Tuning a nanobody against a U2A'/phosphoprotein 32 family protein

An arginine stands out on the strands of this binding site, a positive charge in the company of glutamates and an aspartate. It belongs to our target, a U2A'/phosphoprotein 32 family A C-terminal domain-containing protein from Emiliania huxleyi, and the binder is a 120-residue nanobody. All structures and effects here come from a prediction model, and real binding may differ.

Target sequence: MSLEATIAQKTAGTDASEVLELVLDGVKASKVTGLNQFTKLKVLQLNGCGLTSLEEFPTLPNLQRLELADNALSDGLDHLQDAALMHLKASLPSLRELDMEGCAVAEEDAYRETVFEMLPQIKYLDGALAAARLLP

Starting nanobody: QVQLQESGGGLVQPGGSLRLSCTASESIFSLYTMGWYRQISGKERELVARIQALSTSTDYSDSVKGRFTITRDNTKNTVYLQMNSLKRGDTAVYYCNANDRTRRGERDIWGQGTQVTVSS

In silico complex, binder last:
């Protein structure tokens, strides 16, 4: 079942503008689409979805927690920075917690420093505060 | 890490009221289930009241139902415990708790505690 179809099924009978949390773990998708109507969404879980891109990520003005663990974000830190993080900074203004552990990009040396610099709104990356940096 | 600071404890006569406050150091407070626990001398720490993060559903121990009210103000990163009709048996150290479950496990943060003494 596609990401879009799964979202429709999970939110049937509920106004999308009132949905506060979506758990979409394991739903296969290459990128994230179809969520712009979830204007009050605070928590979004997309762990293990096979995501290869965060380009064109929806604008979710109230999103505070985004989980993207165990996805296929493997095109390197420079690509993540240029293709995704700049966009996410504007698109997720309320974001406080981001999880991308288990993606290949998360194993790179400057990963934590780059993400916190590009997304100054977040407090936790991969379950840890900025001051709790662990180098590989 | 989130840090919790309690205030509002003290000495009160039976039948009196107190309001405890607990302020979190982080703006992600709205994602935590907040609670008050107490430790009566010589006993294990027990739940008093709990308020869910998103649904705002509340739980109370049977011993405090109807007398205590938990509320939260996410704009101030603060949870409150209004304690009315206090009894000598409510004498305890009261602890604020913040709990959050993520895929990485449970984050369970405790304050230092504040003493509440009900005595005439």
């Amino acid at each position: 079942m596609s990401l879009e179809a799964t979202i429709a099924q999970k939110t049937a009978g509920t106004d999308a503008s009132e949905v506060l949390e979506l758990v979409l773990d394991g739903v296969k998708a290459s990128k994230v689409t179809g969520l712009n109507q979830f204007t009050k969404l605070k928590v979004l879980q997309l762990n293990g979805c096979g995501l290869t891109s965060l380009e064109e990520f929806p604008t979710l003005p109230n999103l505070q927690r985004l989980e993207l663990a165990d996805n296929a974000l493997s095109d390197g830190l420079d690509h993540l920075q240029d293709a995704a993080l700049m966009h996410l900074k504007a698109s997720l203004p309320s974001l406080r917690e981001l999880d991308m552990e288990g993606c290949a990009v998360a194993e790179e040396d400057a990963y934590r420093e780059t993400v916190f610099e590009m997304l100054p709104q977040i407090k936790y990356l991969d379950g840890a505060l900025a001051a709790a940096r662990l180098l590989p | 890490q989130v840090q919790l600071q309690e205030s509002g404890g003290g000495l009160v006569q039976p039948g009196g009221s107190l309001r405890l406050s607990c302020t979190a150091s982080e703006s992600i407070f709205s994602l935590y289930t907040m609670g008050w626990y107490r430790q009566i001398s010589g006993k294990e720490r027990e739940l008093v009241a709990r308020i869910q993060a998103l649904s705002t559903s509340t739980d109370y121990s049977d011993s405090v139902k109807g007398r205590f009210t938990i509320t939260r103000d996410n704009t101030k990163n603060t949870v409150y415990l209004q304690m009315n009709s206090l009894k000598r048996g409510d004498t305890a150290v009261y602890y604020c708790n913040a709990n959050d479950r993520t895929r990485r496990g449970e984050r369970d943060i405790w304050g230092q505690g504040t003493q509440v003494t009900v005595s005439s």

Numbering runs sequentially along each chain, with no antibody scheme. Each variant makes one substitution in the nanobody and is compared with the current lead, which at first is the starting design.

1. Briefly, what does p.Leu54Phe do to predicted binding? Next to nothing. In CDR2, Leu54 rests against the target's Glu21, and the larger phenylalanine keeps that contact while reaching target Leu20, Lys42 and Val43. Elsewhere, the binder's Ser27 loses its hydrogen bond to target Arg96. The gains and the loss may cancel, and the starting design remains the lead.

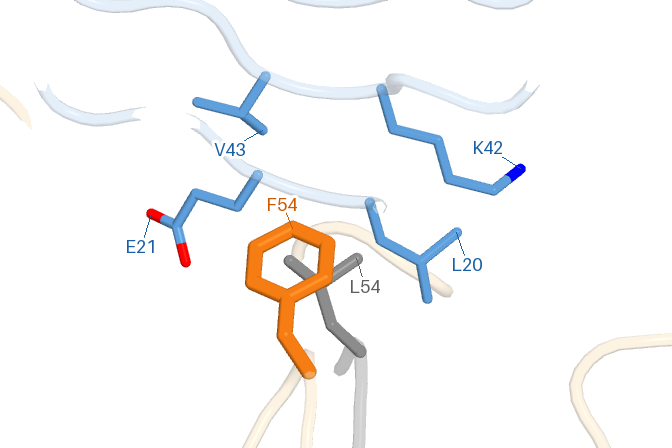
The p.Leu54Phe site, with the old side chain in gray, the new one in orange, and target Leu20, Glu21, Lys42 and Val43 in blue. These views use one predicted model apiece and draw its polar contacts as dashes; the text goes by what most predictions agree on, which may be fewer bonds.

2. Does p.Ile28Asn make the modelled complex less stable? Yes, far less. Ile28, in CDR1, lies against the target's Arg96 and Tyr124, whose long chain and aromatic ring offer surfaces that suit a greasy side chain. With asparagine, the model cannot place the nanobody reliably. A polar amide is probably a poor replacement for that hydrophobic contact.

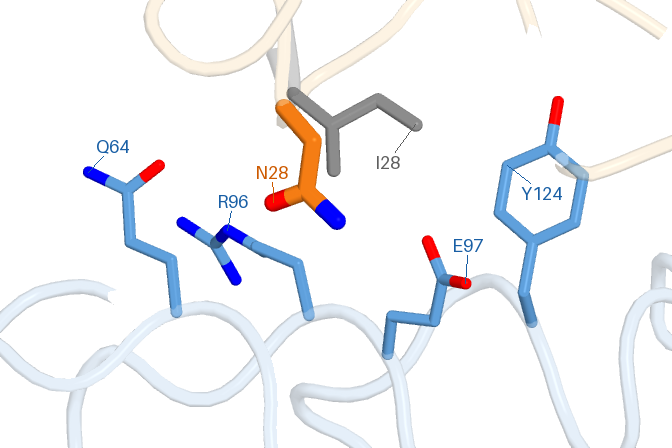
The p.Ile28Asn variant laid onto the earlier pose, beside target Gln64, Arg96, Glu97 and Tyr124.

3. Is binding expected to get better or worse with p.Arg104Val? Much worse. Arg104, in CDR3, forms salt bridges with the target's Asp99 and Glu101, lies along Glu101, Asp126 and Gly127, and hydrogen-bonds to the backbone of Asp126. The valine variant has no dependable docked position. Short and nonpolar, valine presumably has little to offer this acidic patch.

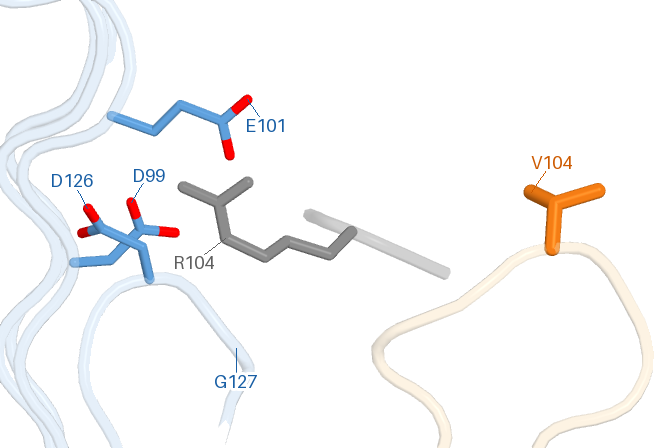
The p.Arg104Val variant laid onto the earlier pose, with target Asp99, Glu101, Asp126 and Gly127.

4. Is p.Thr102Tyr worth pursuing? No, it is predicted to bind worse. Thr102 in CDR3 only grazes the target's Arg65 and Glu67, and with tyrosine in its place the binding arrangement becomes uncertain. The ring may be too bulky for this spot, though there is no trustworthy structure to confirm it.

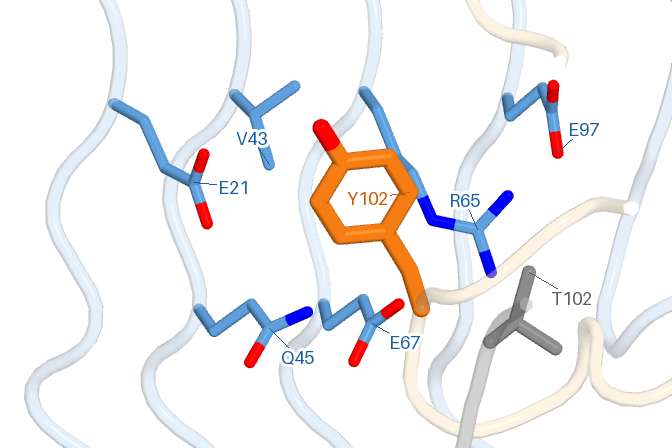
The p.Thr102Tyr site, with target residues including Arg65, Glu67 and Glu97.

5. What is the predicted effect of p.Ile28Thr on binding? It impairs it. Threonine branches like isoleucine but is smaller and carries a hydroxyl. The model again fails to settle on a complex, although the penalty is milder than with asparagine. Both results suggest that the target's Arg96 and Tyr124 favor a sizeable nonpolar partner here.

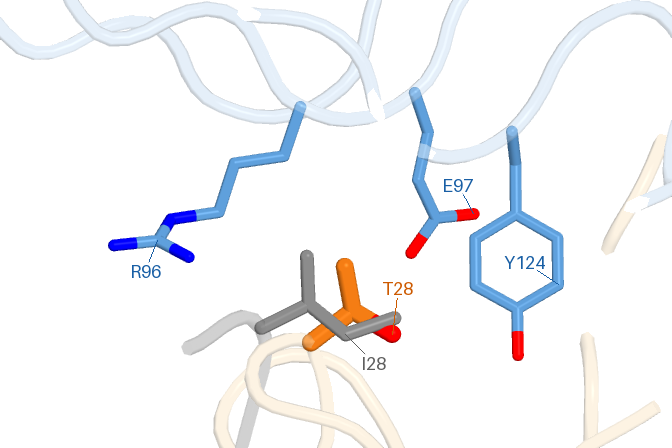
The p.Ile28Thr site, with target Arg96, Glu97 and Tyr124.

6. Does p.Ser30Thr loosen the modelled association? No, the association becomes more stable. Ser30 in CDR1 hydrogen-bonds to the target's Gln64, and threonine keeps that bond, so the contacts do not explain the gain. The added methyl group might help hold the hydroxyl or the loop in position. This variant becomes the current lead.

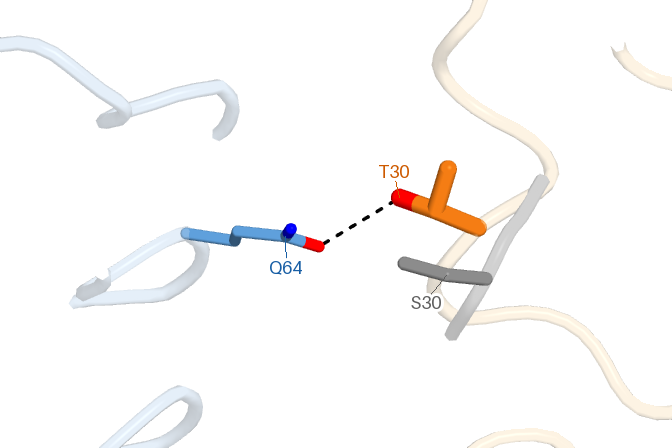
The p.Ser30Thr site, with target Gln64.

7. Which way does predicted binding move with p.Arg101Lys? Toward better, most likely. Neither arginine nor lysine at this CDR3 position stays in touch with the target, and both are positively charged. Any benefit is presumably indirect, perhaps through the shape of the loop. Lys101 joins Thr30 in the current lead.

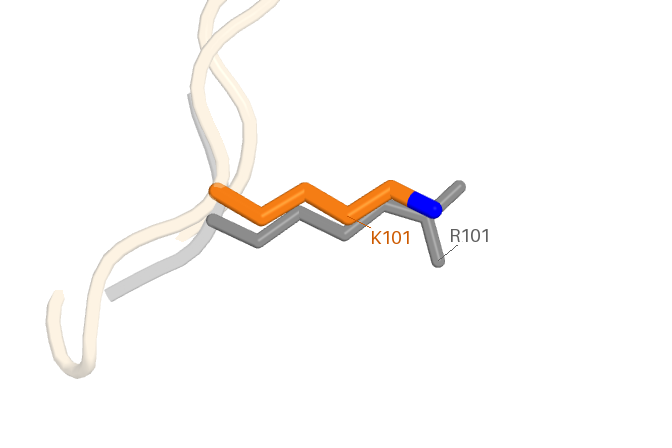
The p.Arg101Lys site, with no target residue close enough to be drawn.

8. Does p.Lys101Glu merit a follow-up? No, its computed binding is far worse. Lys101 has no lasting target contact to lose, yet glutamate leaves the nanobody without a convincing placement. Reversing the charge may disturb CDR3 itself, or weaken the loop's overall attraction to an acidic surface. A position can evidently matter without touching the target.

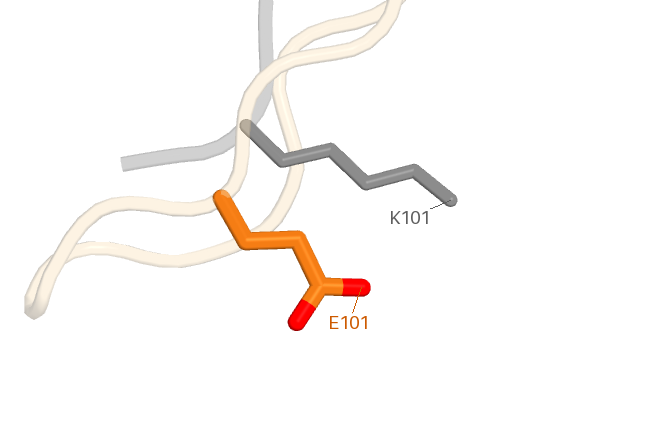
The p.Lys101Glu site, with no target residue within drawing range.

9. In short, how does p.Leu54Met affect predicted binding? It weakens it. In the current lead, Leu54 sits against the target's Glu21 and Lys42. The flexible methionine keeps Lys42 and finds Val43, but lets go of Glu21. Over in CDR3, the binder's Arg103 picks up target Asn47 and loses its salt bridge to Asp99. Either loss could account for the decline.

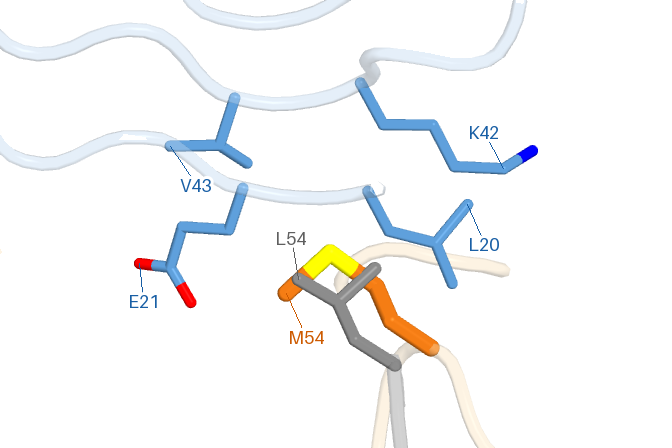
The p.Leu54Met site, with target Leu20, Glu21, Lys42 and Val43.

10. Is the complex expected to be less stable with p.Glu26Arg? Yes, by a wide margin. In the current lead, Glu26 of CDR1 makes a salt bridge with the target's Lys123, while arginine finds no regular partner. The likely cost is the lost ion pair, perhaps with some repulsion between like charges. This part of the target seems to prefer an acid.

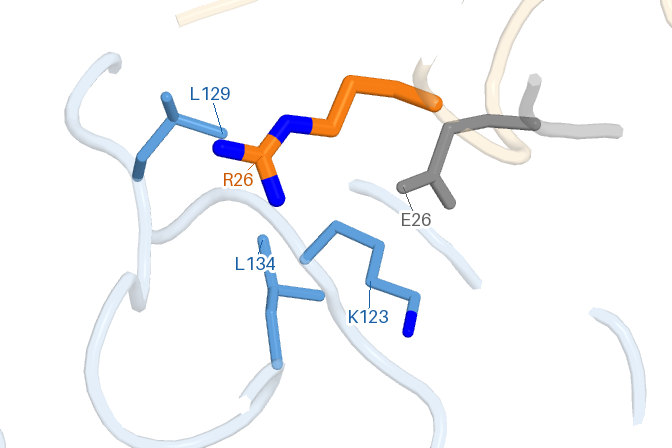
The p.Glu26Arg site, with target Lys123, Leu129 and Leu134.

11. Better or worse for predicted binding: p.Ser27Arg? Most likely worse. Ser27 in CDR1 hydrogen-bonds to the target's Arg96, whereas arginine holds on to nothing, and the binder's neighboring Ile28 slips off target Tyr124. The first variant lost the same hydrogen bond without a net penalty, so the trouble may lie more in bringing a long, positive side chain near Arg96 and disturbing Ile28.

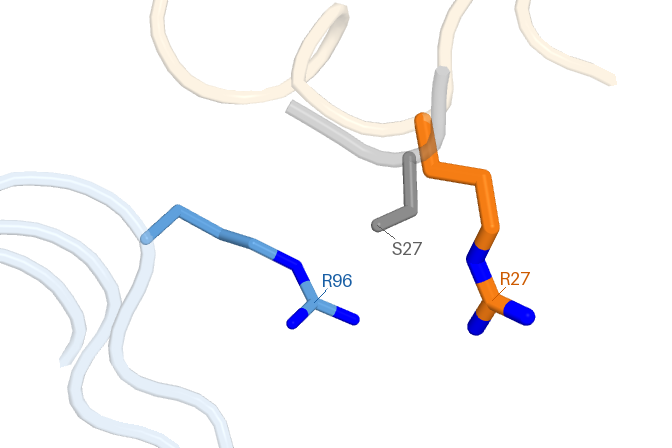
The p.Ser27Arg site, with target Arg96.

12. Is p.Asp100Leu worth taking further? Not for binding, which is predicted to stay about the same. Asp100 in CDR3 forms a salt bridge with the target's Arg65 but also sits near the like-charged Glu97. Leucine gives up both the attraction and the repulsion, and merely brushes Glu97. The binder's Leu31 shifts from target Arg65 to Glu97, while its Thr102 and Arg104 settle against Arg65 and Asp99, respectively. These changes seem to balance, and the lead keeps its aspartate.

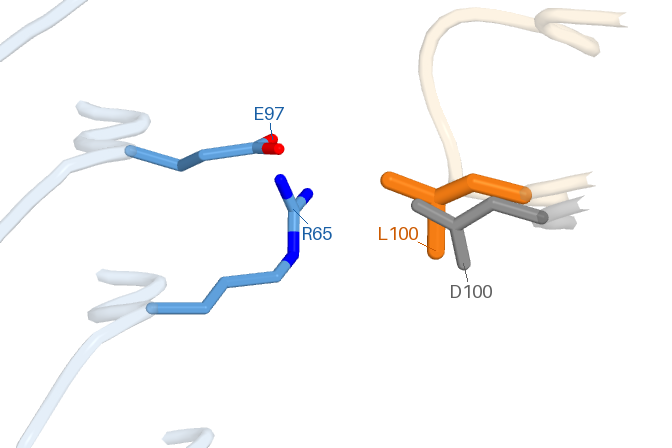
The p.Asp100Leu site, with target Arg65 and Glu97.

13. What does p.Leu54Val do to modelled binding? Impairs it. The shorter valine meets the target's Leu20 instead of Glu21 and Lys42, and the binder's Arg104 loses touch with target Gly127. Valine is hydrophobic like leucine, so reach and shape appear to count here as well.

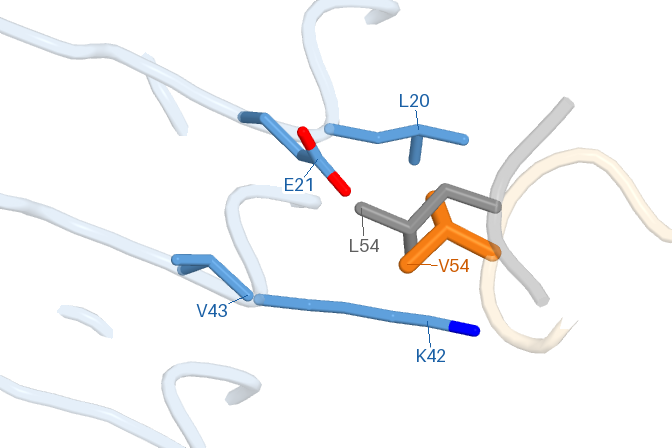
The p.Leu54Val site, with target Leu20, Glu21, Lys42 and Val43.

14. Does p.Arg107Glu destabilize the predicted association? Yes, severely. Arg107 in CDR3 forms a salt bridge with the target's Glu97 and leans on Tyr124, despite lying close to the positive Arg65. Glutamate could in principle pair with Arg65, but no credible complex emerges. It probably trades attraction to Glu97 for repulsion, and it also lacks arginine's length and flat tip.

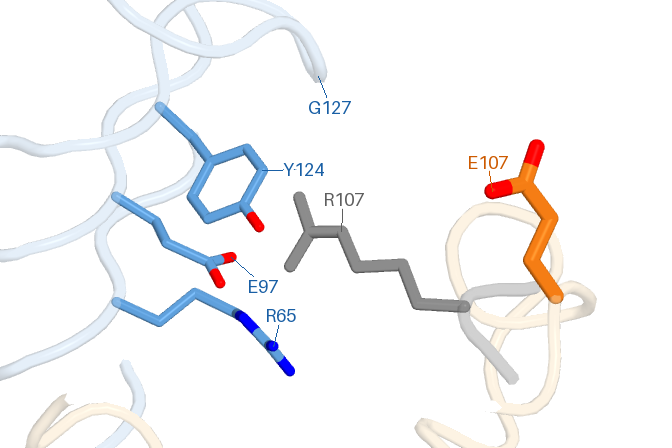
The p.Arg107Glu variant laid onto the earlier pose, with target Arg65, Glu97, Tyr124 and Gly127.

15. Is p.Leu54Phe, now made in the lead carrying Thr30 and Lys101, expected to help or hurt binding? Hurt, most likely. Phenylalanine reaches the target's Leu20, Lys42 and Val43, but this time it loses Glu21, and the binder's Arg107 comes away from target Tyr124. Every unfavorable substitution at position 54 has given up Glu21, while the earlier, neutral one kept it, which hints that this contact matters. The same substitution can fare differently as the design around it changes.

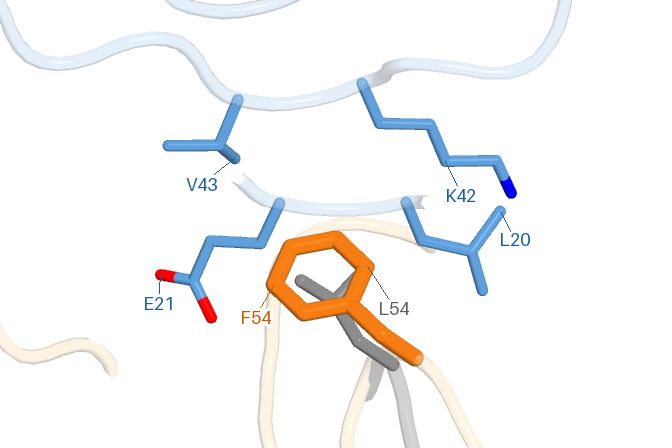
The p.Leu54Phe site in the current lead, with target Leu20, Glu21, Lys42 and Val43.

16. Is there a binding case for p.Asp100Ser? No, predicted binding is essentially unchanged. Serine only skims the target's Arg65, so the salt bridge goes, along with the repulsion from Glu97. The binder's Leu31 again moves from target Arg65 to Glu97, and its Thr102 meets Arg65. Its Arg103 gains target Asn47 but drops the Asp99 salt bridge, and its Arg104 loses the backbone bond to Asp126. With both leucine and serine tolerated, the aspartate's charge seems to bring little net benefit, and the lead stays as it is.

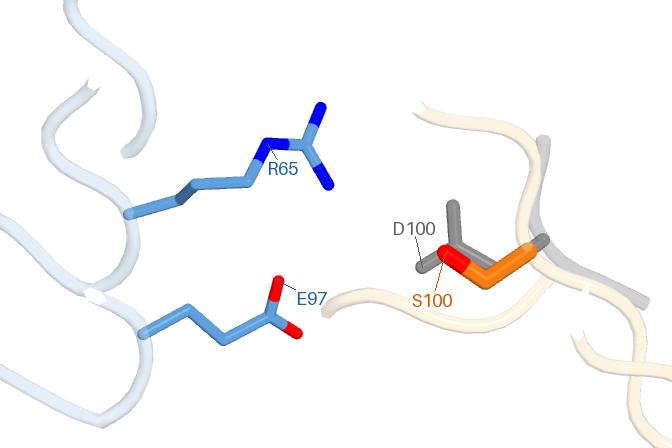
The p.Asp100Ser site, with target Arg65 and Glu97.

17. Briefly, what happens to computed binding with p.Arg107Lys? It suffers badly. Lysine preserves the positive charge, yet the model finds no secure way to dock the variant. Since glutamate fares similarly, charge alone cannot explain this position. Arginine's broad, flat guanidinium group may be what lets it pair with the target's Glu97 while resting against Tyr124.

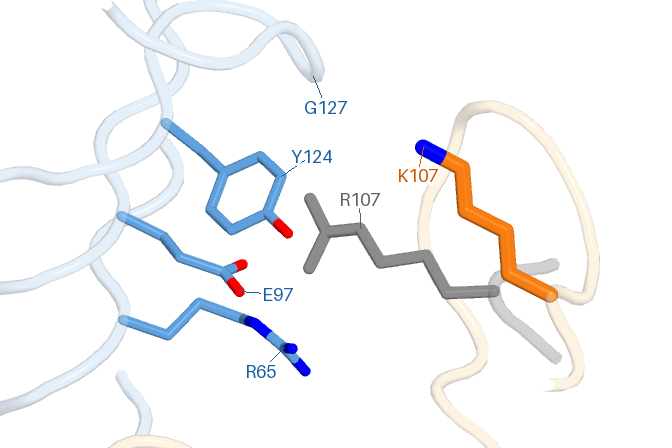
The p.Arg107Lys variant laid onto the earlier pose, with target Arg65, Glu97, Tyr124 and Gly127.

18. Does p.Arg104His make the modelled complex less stable? No, it makes it more stable. Histidine gives up arginine's salt bridges and its bond to the backbone of target Asp126. It hydrogen-bonds to the target's Asp99 instead and nestles against Asp99, Glu101, Asp126 and Gly127, while the binder's Arg103 gains a salt bridge to Glu101. Set beside the valine result, this suggests that the patch needs a polar side chain with some reach, but not necessarily a full charge. This variant becomes the current lead.

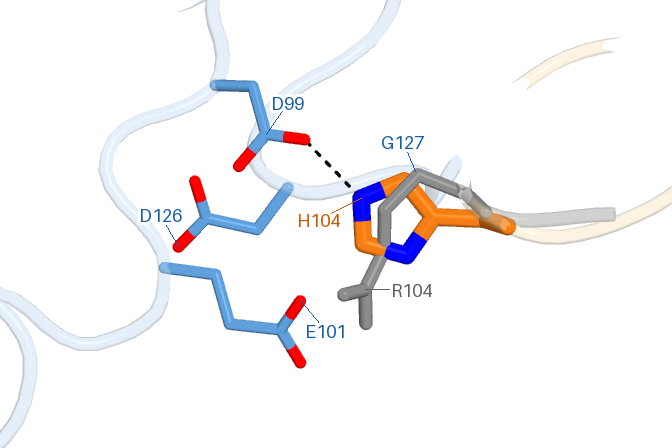
The p.Arg104His site, with target Asp99, Glu101, Asp126 and Gly127.

The best design overall carries p.Ser30Thr + p.Arg101Lys + p.Arg104His. It is predicted to bind far better than the starting nanobody, although confidence in its modelled interface is only moderate.

Final nanobody: QVQLQESGGGLVQPGGSLRLSCTASESIFTLYTMGWYRQISGKERELVARIQALSTSTDYSDSVKGRFTITRDNTKNTVYLQMNSLKRGDTAVYYCNANDKTRHGERDIWGQGTQVTVSS

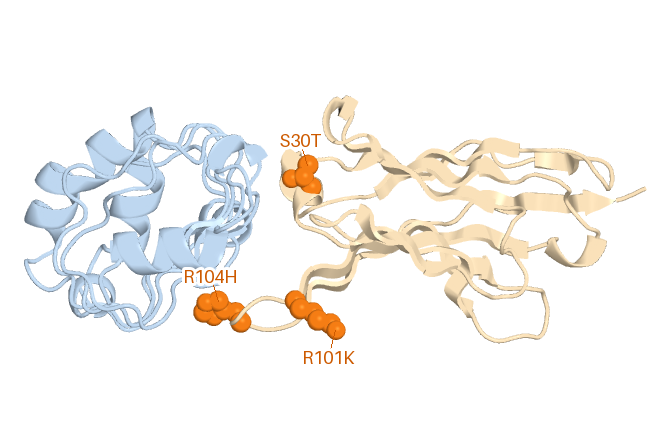
The whole final complex, with the target in pale blue, the binder in pale orange and the side chains that differ from the start as orange spheres.

So what does this target want from a binder? In CDR3, the predictions favor positive and polar side chains facing its acidic residues. That means arginine specifically at 107, against target Glu97 and Tyr124, and histidine at 104, beside target Asp99, Glu101, Asp126 and Gly127. The binder's Arg103, never varied, supplies salt bridges to Asp99 and Glu101. Lysine is preferred at 101 despite making no direct contact, while position 100 accepts aspartate, leucine or serine.

In CDR1, the predictions favor hydrophobic isoleucine at 28 against target Arg96 and Tyr124, and threonine at 30 for a hydrogen bond to Gln64, with the untested Leu31 resting on target Gln64 and Arg65. Glutamate at 26 and serine at 27 both outperform arginine. In CDR2, no replacement tried beats leucine at 54, which lies against target Glu21 and Lys42.

The predictions argue against polar residues at binder position 28, arginine at 26 or 27, glutamate at 101 or 107, tyrosine at 102 and valine at 104. They also warn against assuming that lysine can stand in for Arg107, or that any hydrophobic side chain can stand in for Leu54.